Student: The target is a tetrapyrrole methylase domain-containing protein: MKNLKKILFLSFFLISLNFSLAQAEGRLYLVSTGVGDPDNLTLRAYEVIKKADVIFCSKWTCERVKNLIEGKEVYDAGFGIFHLFYRKDRGNPKSQIEIKSLSFDEKEKRKELEKITKIIREAVKQGKVVAVLEDGDPTIYGPHIWYVEAFKDLNPEIIPGVSSFNAANAAIRKSITGGKAQSVTLAAGFSDLEALAKTGTNLVIFTMRIKDITEVLKKIEKYYSPKTQVIFVLHAGYKEKERVIAGTFEDIYEKIRGIQLPFEYLVYVGDFGDFDE

The starting design is a 92-residue minibinder: SPKSAVTRKQLDAIIELAKSPSDDPAEYVIDILTEAHHYLDYLGSPKSLKLARMAKKLLDLAEDIKEADEDEKKDLKKKLLKAAKDFGDELF

The two are predicted to dock like this:
């Protein structure tokens, strides 16, 4: 009788301890920090960042929101690790010839991924909140969306926010679905922009890594009217830097001549509605 | 600070790549230069914007080398080497 009571007590204690440890698991978030000025984020993003114990961010993101993450454990988010998840051919299986030995670059990227993985899994196991920060919205050309795939078993939550698309829409004060447009297509320099232009869609071009935007525009202009609107939005969401340069194919090249384009700008091509006449 | 855009070790790796007759810029180099371009542009001071243009030039050269024929790569690597040294001199 006494031995049975000891066994039952110890078993109940061990079960209770294991249950408490299981309930103490942390969370992983992929969090939009919005674009532009640091206050241009959602309340949900702010609350998640506030409660986070561990932050991952790229250099520019960490600097942009440094007051929000002050005093937290901060790590580099591993810009370029997305290459391990996205093929150069954008998923075209016909371009994959064969599996080859890893290049030095791939080996270094995998080491960085292993380091990030160890930090995240240990933090979550310890009941910590981990936030991976992304400028704009993580689901719209976000270089850190791979975290969702890599840590699928942790069921990471995406906290959406203001993309450069949203901020640029506000800056131009036009309805992107207004006018005679039947579609709006978000595209990038690696997209088949001529094929998209042939459809007559309104284009919103994310311009990172575009060497010469004028060459891109000249390639697609033959599929549009000379009166088709072309709008540049520079530094969308930055109160003091934001600039809109609006024109058509007839005059846009003159309007942008001599302008030093920043890293972050969007180009709109299409038939967009006006609210002001 | 602008000096945070690239470490001296990272710059040395780009310079050694530019000196190598057979090595192509890996995505590692592209990623370093993309981050540097973005960060320097964000900082926005006249010096940082000058450095951002230099980083963009390096990035464009590195991507050109990846797409070039073997005959063209030699000349492009000479340009990359000069641009990388100029960037380092301005940055540090």
């Amino acid at each position: 009788m006494k031995n049975l009571k000891k066994i039952l007590f110890l078993s109940f204690f061990l079960i209770s301890l294991n249950f408490s440890l299981a309930q103490a698991e942390g969370r992983l978030y992929l969090v939009s920090t919005g674009v532009g000025d640091p206050d241009n984020l959602t309340l949900r993003a702010y609350e998640v960042i506030k409660k986070a114990d561990v932050i991952f961010c790229s250099k520019w993101t960490c600097e942009r929101v440094k007051n929000l993450i002050e005093g937290k454990e901060v790590y580099d988010a591993g810009f370029g690790i997305f290459h391990l998840f996205y093929r150069k051919d954008r998923g075209n299986p016909k371009s994959q010839i064969e599996i080859k030995s890893l290049s030095f670059d791939e080996k270094e990227k995998r080491k960085e991924l292993e380091k990030i993985t160890k930090i995240i899994r240990e933090a979550v196991k310890q009941g910590k909140v981990v936030a991976v920060l992304e400028d704009g919205d993580p689901t719209i050309y976000g270089p850190h969306i791979w975290y969702v795939e890599a840590f699928k078993d942790l069921n990471p939550e995406i906290i959406p926010g203001v993309s450069s698309f949203n901020a640029a829409n506000a800056a131009i004060r036009k309805s992107i679905t207004g006018g005679k447009a039947q579609s709006v297509t978000l595209a990038a320099g690696f997209s088949d922009l001529e094929a998209l232009a042939k459809t007559g869609t309104n284009l919103v071009i994310f311009t990172m890594r575009i060497k010469d935007i004028t060459e891109v525009l000249k390639k697609i202009e033959k599929y549009y009217s000379p009166k088709t609107q072309v709008i540049f939005v520079l530094h969308a969401g930055y109160k003091e830097k934001e600039r809109v340069i609006a024109g058509t194919f007839e005059d846009i090249y003159e309007k942008i001549r001599g302008i030093q384009l920043p890293f972050e700008y969007l180009v709109y091509v299409g038939d967009f509605g006006d609210f002001d006449e | 600070s602008p000096k945070s855009a690239v470490t001296r070790k990272q710059l040395d790796a780009i310079i050694e790549l530019a000196k190598s007759p057979s090595d192509d810029p890996a995505e590692y180099v592209i990623d370093i230069l993309t981050e540097a371009h973005h960060y320097l542009d964000y900082l926005g001071s006249p010096k940082s914007l000058k450095l951002a243009r230099m980083a963009k030039k390096l990035l464009d050269l590195a991507e050109d080398i990846k797409e070039a024929d073997e005959d063209e790569k030699k000349d492009l690597k000479k340009k990359l080497l000069k641009a990388a040294k100029d960037f380092g001199d301005e940055l540090f």

Where do they meet?

Tutor: The complexes are modeled, so every structure and binding outcome is a prediction, not a measurement. The binder's helix 2 lies across target Trp60, Phe79 and Phe263, with charged residues around them. Helix 3 forms salt bridges with target Arg209 and Lys211.

Student: Assess whether the binder substitutions Ala26→Arg, Tyr28→Glu and Ile30→Asn damage binding.

Tutor: They do; predicted binding suffers greatly. In helix 2, Ala26 and Tyr28 originally rest against target Asp105, while Ile30 grazes target Arg209. Glutamate may repel Asp105, but the mutant cannot be placed reliably, and no single substitution can be blamed.

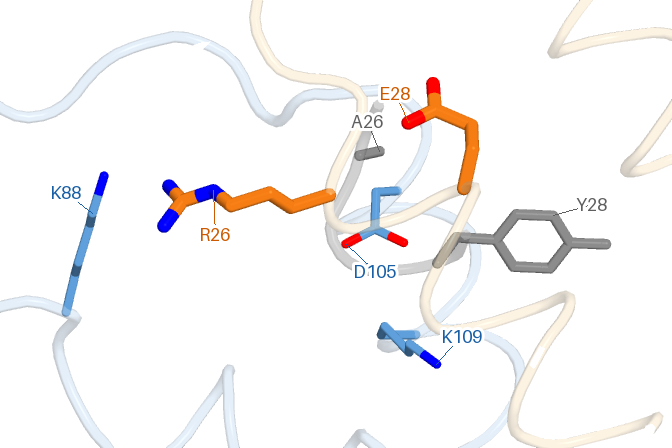
Tyr28→Glu and Ala26→Arg overlaid on the earlier pose near target Asp105 and Lys109, with old side chains gray, new ones orange and target residues blue. Only one of the repeated predictions is pictured each time, with dashes for its possible hydrogen bonds; the text counts only contacts that most of the models share.

Student: Does Pro25→Val weaken or strengthen binding?

Tutor: It strengthens predicted binding and becomes the baseline. Early in helix 2, proline has no lasting target contact, whereas valine brushes target Phe104. Binder Asp24 also settles against target Ser103 and Phe104, perhaps because removing proline frees the backbone.

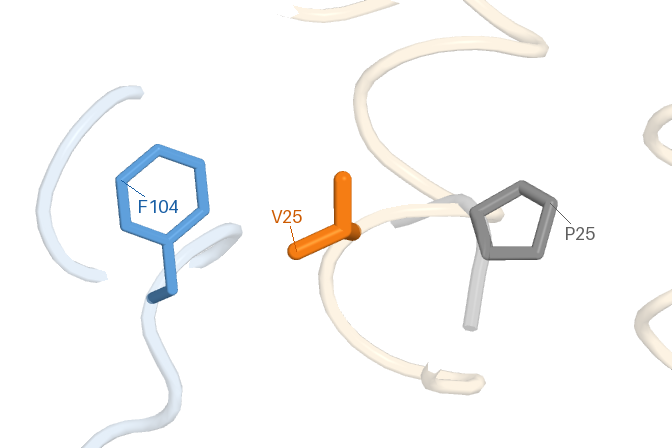
Pro25→Val beside target Phe104.

Student: Are Asp24→Leu, Asp31→Leu and Asp64→Ile neutral for binding?

Tutor: No, they are predicted to be very detrimental. Loop residue 24 loses its hydrogen bonds to the target, while positions 31 and 64 lose salt bridges to target Lys109 and Lys211. Nonpolar contact apparently cannot replace these polar pairings.

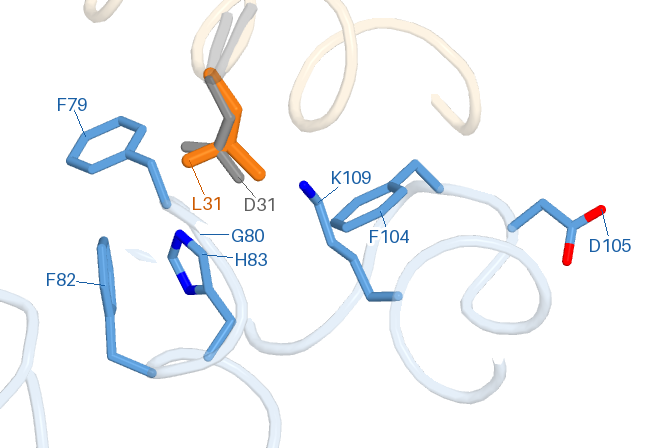
Asp31→Leu among target Phe79, Gly80, His83 and Lys109.

Student: Assess whether Ile30→Trp, Tyr39→Asp and Asp64→Gln damage binding.

Tutor: They do; modeled binding suffers severely. In the baseline, Ile30 grazes target Arg209, Tyr39 lies against target Lys59 and Glu63, and Asp64 pairs with target Lys211. Crowding, lost packing or lost charge could contribute, but the mutant's placement is too uncertain to tell.

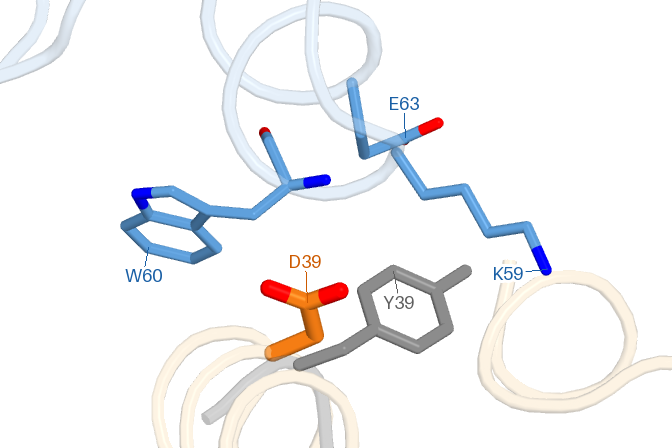
Tyr39→Asp near target Lys59, Trp60 and Glu63.

Student: Do His38→Arg and Glu63→Asp weaken or strengthen binding?

Tutor: Neither; the prediction is steady, so the baseline stays. Like histidine, Arg38 sits against target Trp60 and Phe263, and it forms salt bridges with target Asp135 and Glu264. Binder Asp63 keeps the bridge to target Arg209. Extra charge pairs need not help.

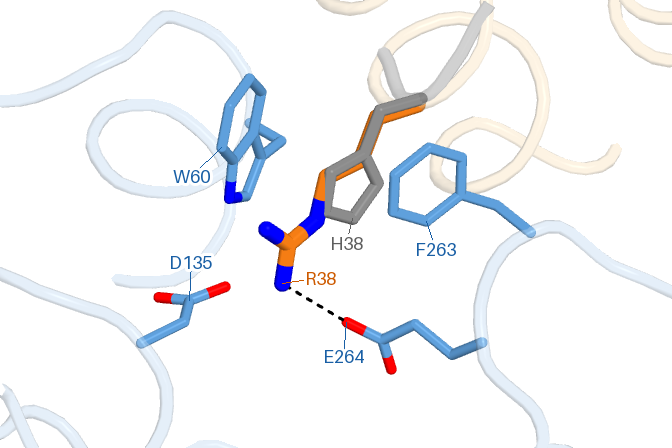
His38→Arg among target Trp60, Asp135, Phe263 and Glu264.

Student: Is Tyr39→Phe with Asp41→Arg neutral?

Tutor: No, it is computed to be highly detrimental, and no dependable complex emerges. Baseline Asp41 fits against target Pro262 and Phe263 and hydrogen-bonds to the latter's backbone, which a long, positive arginine may not manage. Tyr39 also loses its hydroxyl, so the cause is unresolved.

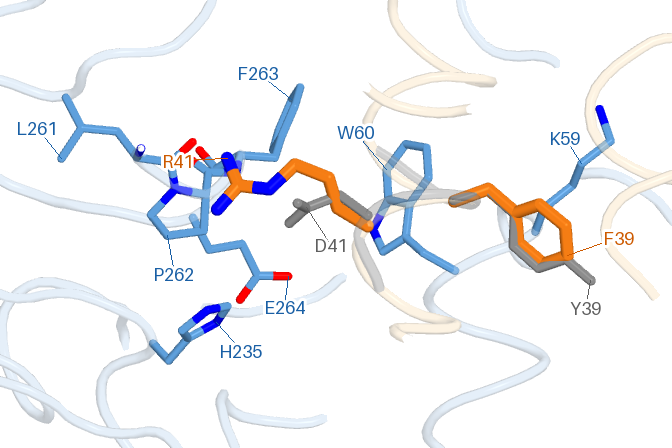
Tyr39→Phe and Asp41→Arg overlaid on the earlier pose near target Lys59, Pro262 and Phe263.

Student: Assess whether Lys56→Ser damages binding.

Tutor: It doesn't; predicted binding is stable. This helix 3 lysine only skims target Ile210 and Lys211, so losing that reach seems to cost little. The baseline keeps lysine.

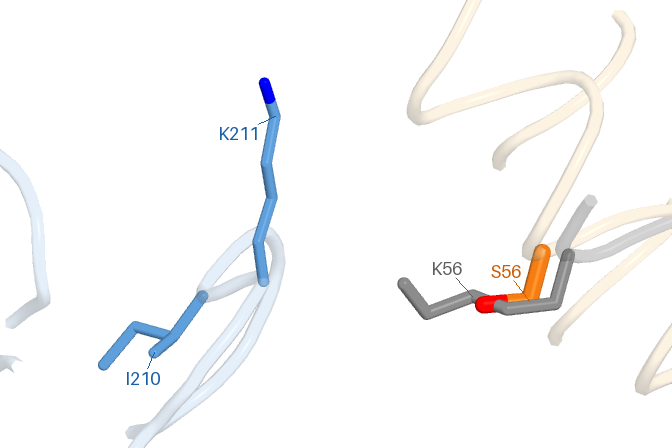
Lys56→Ser near target Ile210 and Lys211.

Student: Do Tyr28→Leu, Glu35→Lys and Tyr42→Phe weaken or strengthen binding?

Tutor: They weaken it sharply in the model. Leu28 gives up most of tyrosine's contact with target Phe104, Asp105 and Glu108, and Phe42 no longer reaches target Tyr238. Lys35 trades a salt bridge with target Lys59 for one with target Asp76. Lost packing plausibly matters, though the effects are inseparable.

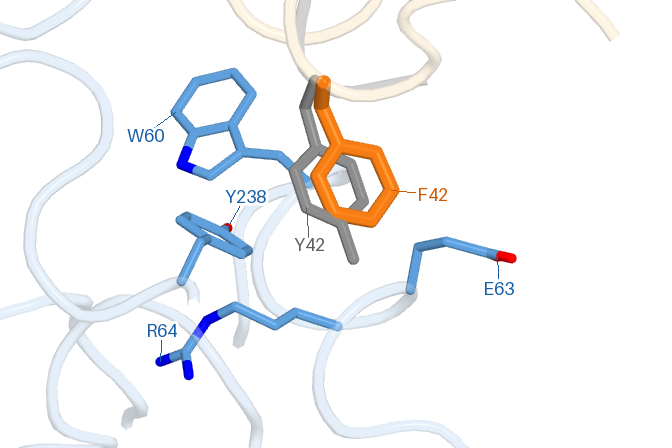
Tyr42→Phe among target Trp60, Glu63, Arg64 and Tyr238.

Student: Is Glu63→Met with Lys66→Arg neutral?

Tutor: No, it is predicted to be beneficial, and both helix 3 substitutions join the baseline. Met63 only brushes target Arg209, glutamate's former salt-bridge partner, and Arg66 has no persistent target contact. Arg209 now pairs with binder Asp31 and hydrogen-bonds to binder Thr34, which also meets target Met208. Releasing Arg209 to helix 2 may explain the gain.

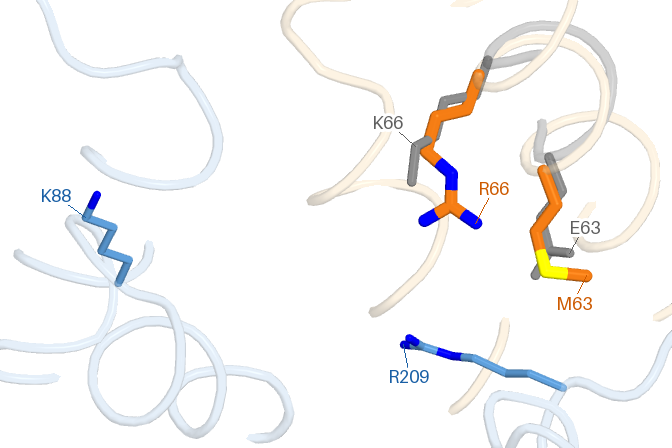
Glu63→Met and Lys66→Arg with target Lys88 and Arg209.

Student: Assess whether Arg53→Gln damages binding.

Tutor: It doesn't; computed binding holds. Either side chain reaches from helix 3 to target Gln260. Glutamine adds a hydrogen bond there without evident benefit, and is not carried forward.

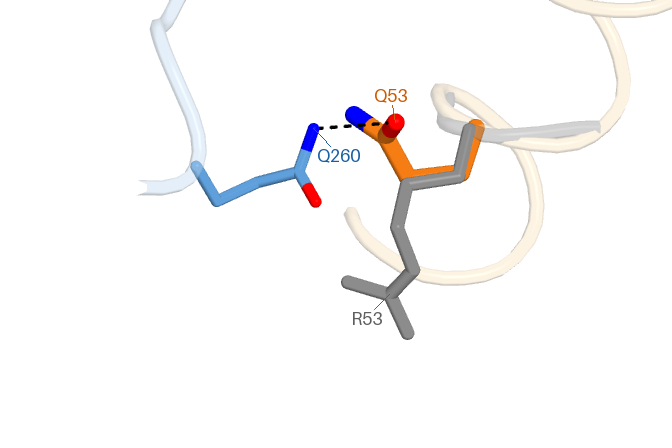
Arg53→Gln beside target Gln260.

Student: Do Glu27→Met and Leu43→Arg weaken or strengthen binding?

Tutor: Neither; predicted binding is steady, and the baseline stands. Met27 stays against target Asp105 and adds target His83, while Arg43, like leucine, hardly reaches target Glu63. These outer positions of helix 2 seem tolerant.

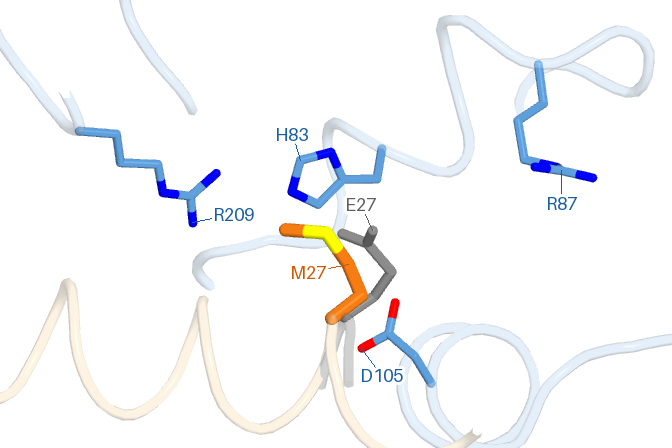
Glu27→Met near target His83, Asp105 and Arg209.

Student: Are Asp31→Ser, Glu35→Lys and Leu43→Lys neutral together?

Tutor: No, they are detrimental in the prediction. Ser31 hydrogen-bonds to target Lys109, whereas aspartate forms salt bridges with both it and target Arg209. Lys35 retains contact with target Trp60 and Phe79, and Lys43 gains a bridge to target Glu63. Losing Asp31's charge may outweigh that gain, though Lys35 could share the blame.

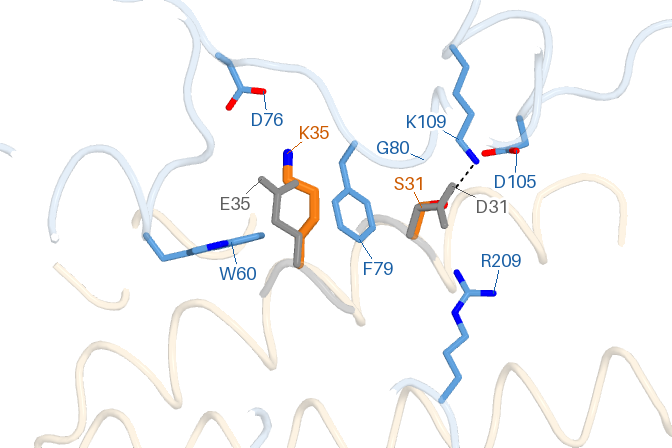
Asp31→Ser and Glu35→Lys near target Trp60, Phe79, Lys109 and Arg209.

Student: Assess whether Val25→Gln damages binding.

Tutor: It doesn't; modeled binding is stable, and valine stays. Both residues lean on target Phe104. This suggests that the earlier gain comes from replacing proline or making that contact, and does not require valine itself.

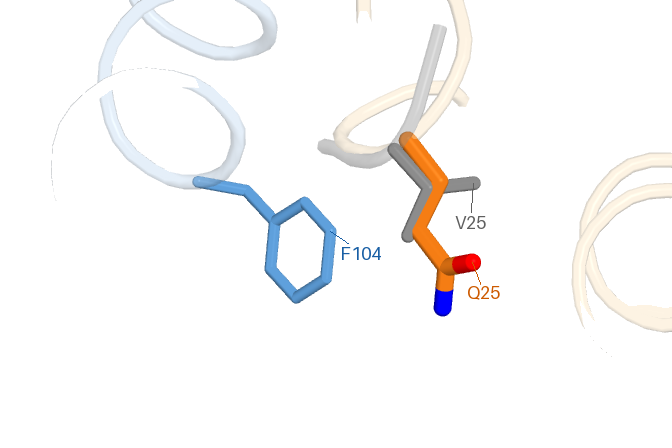
Val25→Gln beside target Phe104.

Student: Do Glu35→Asp and Arg53→Gln weaken or strengthen binding?

Tutor: They weaken predicted binding. Gln53 again hydrogen-bonds to target Gln260 and is neutral alone, which points to Asp35. The shorter acid pairs with target Lys59 but leaves target Trp60 and Phe79, so glutamate's length probably matters.

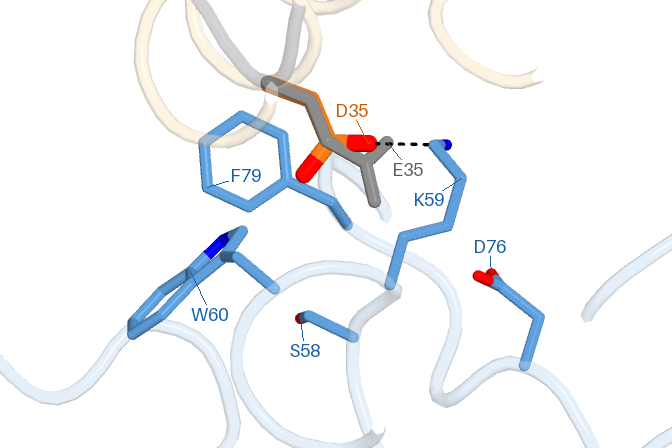
Glu35→Asp among target Lys59, Trp60, Asp76 and Phe79.

Student: Are Ala13→Val, Pro21→Lys and Tyr42→Leu neutral?

Tutor: No, they are predicted to be beneficial, and all enter the baseline. Val13 in helix 1 gains a light touch on target Phe104, while loop position 21 still has no stable target contact. Leu42 keeps target Trp60, Glu63 and Arg64 but loses Tyr238, and binder Ile30 settles against target Arg209. These small shifts don't clearly explain the gain.

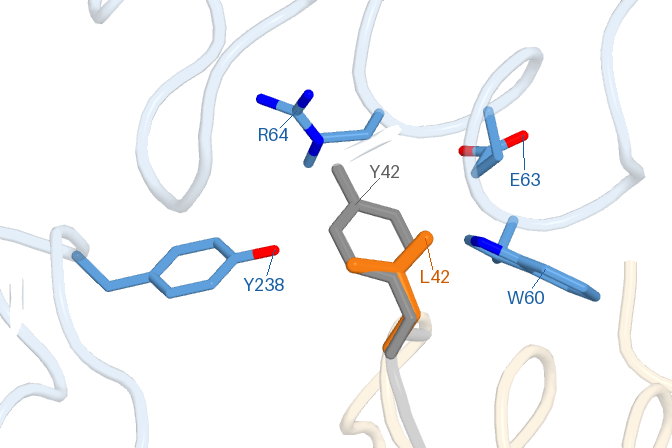
Tyr42→Leu among target Trp60, Glu63, Arg64 and Tyr238.

Student: Which design is best overall?

Tutor: The one combining Ala13→Val, Pro21→Lys, Pro25→Val, Tyr42→Leu, Glu63→Met and Lys66→Arg. Its interface is confidently modeled, and it is predicted to bind far better than the starting design: SPKSAVTRKQLDVIIELAKSKSDDVAEYVIDILTEAHHYLDLLGSPKSLKLARMAKKLLDLAMDIREADEDEKKDLKKKLLKAAKDFGDELF

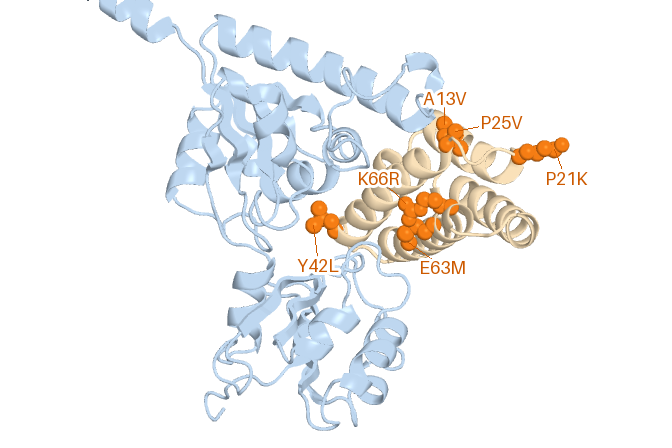
The final complex, with the target pale blue, the binder pale orange and side chains that differ from the start as orange spheres.

Student: What does this target want from a binder?

Tutor: The predictions favor a helix 2 that covers target Trp60, Phe79 and Phe263 using Thr34, Glu35, His37 and histidine or arginine at 38, with leucine sufficing at 42. Around that core they favor aspartates: Asp31 between target Lys109 and Arg209, Asp64 facing target Lys211, and Asp24 and Asp41 hydrogen-bonding to the target backbone. Binder Tyr28 and Tyr39 also look worth keeping, although the evidence for them and the aspartates comes from combined substitutions.

They also favor valine or glutamine over proline at binder position 25, and Met63 together with Arg66. Avoid shortening Glu35 or replacing several polar anchors with hydrophobic residues, and don't expect a new salt bridge to repay lost packing.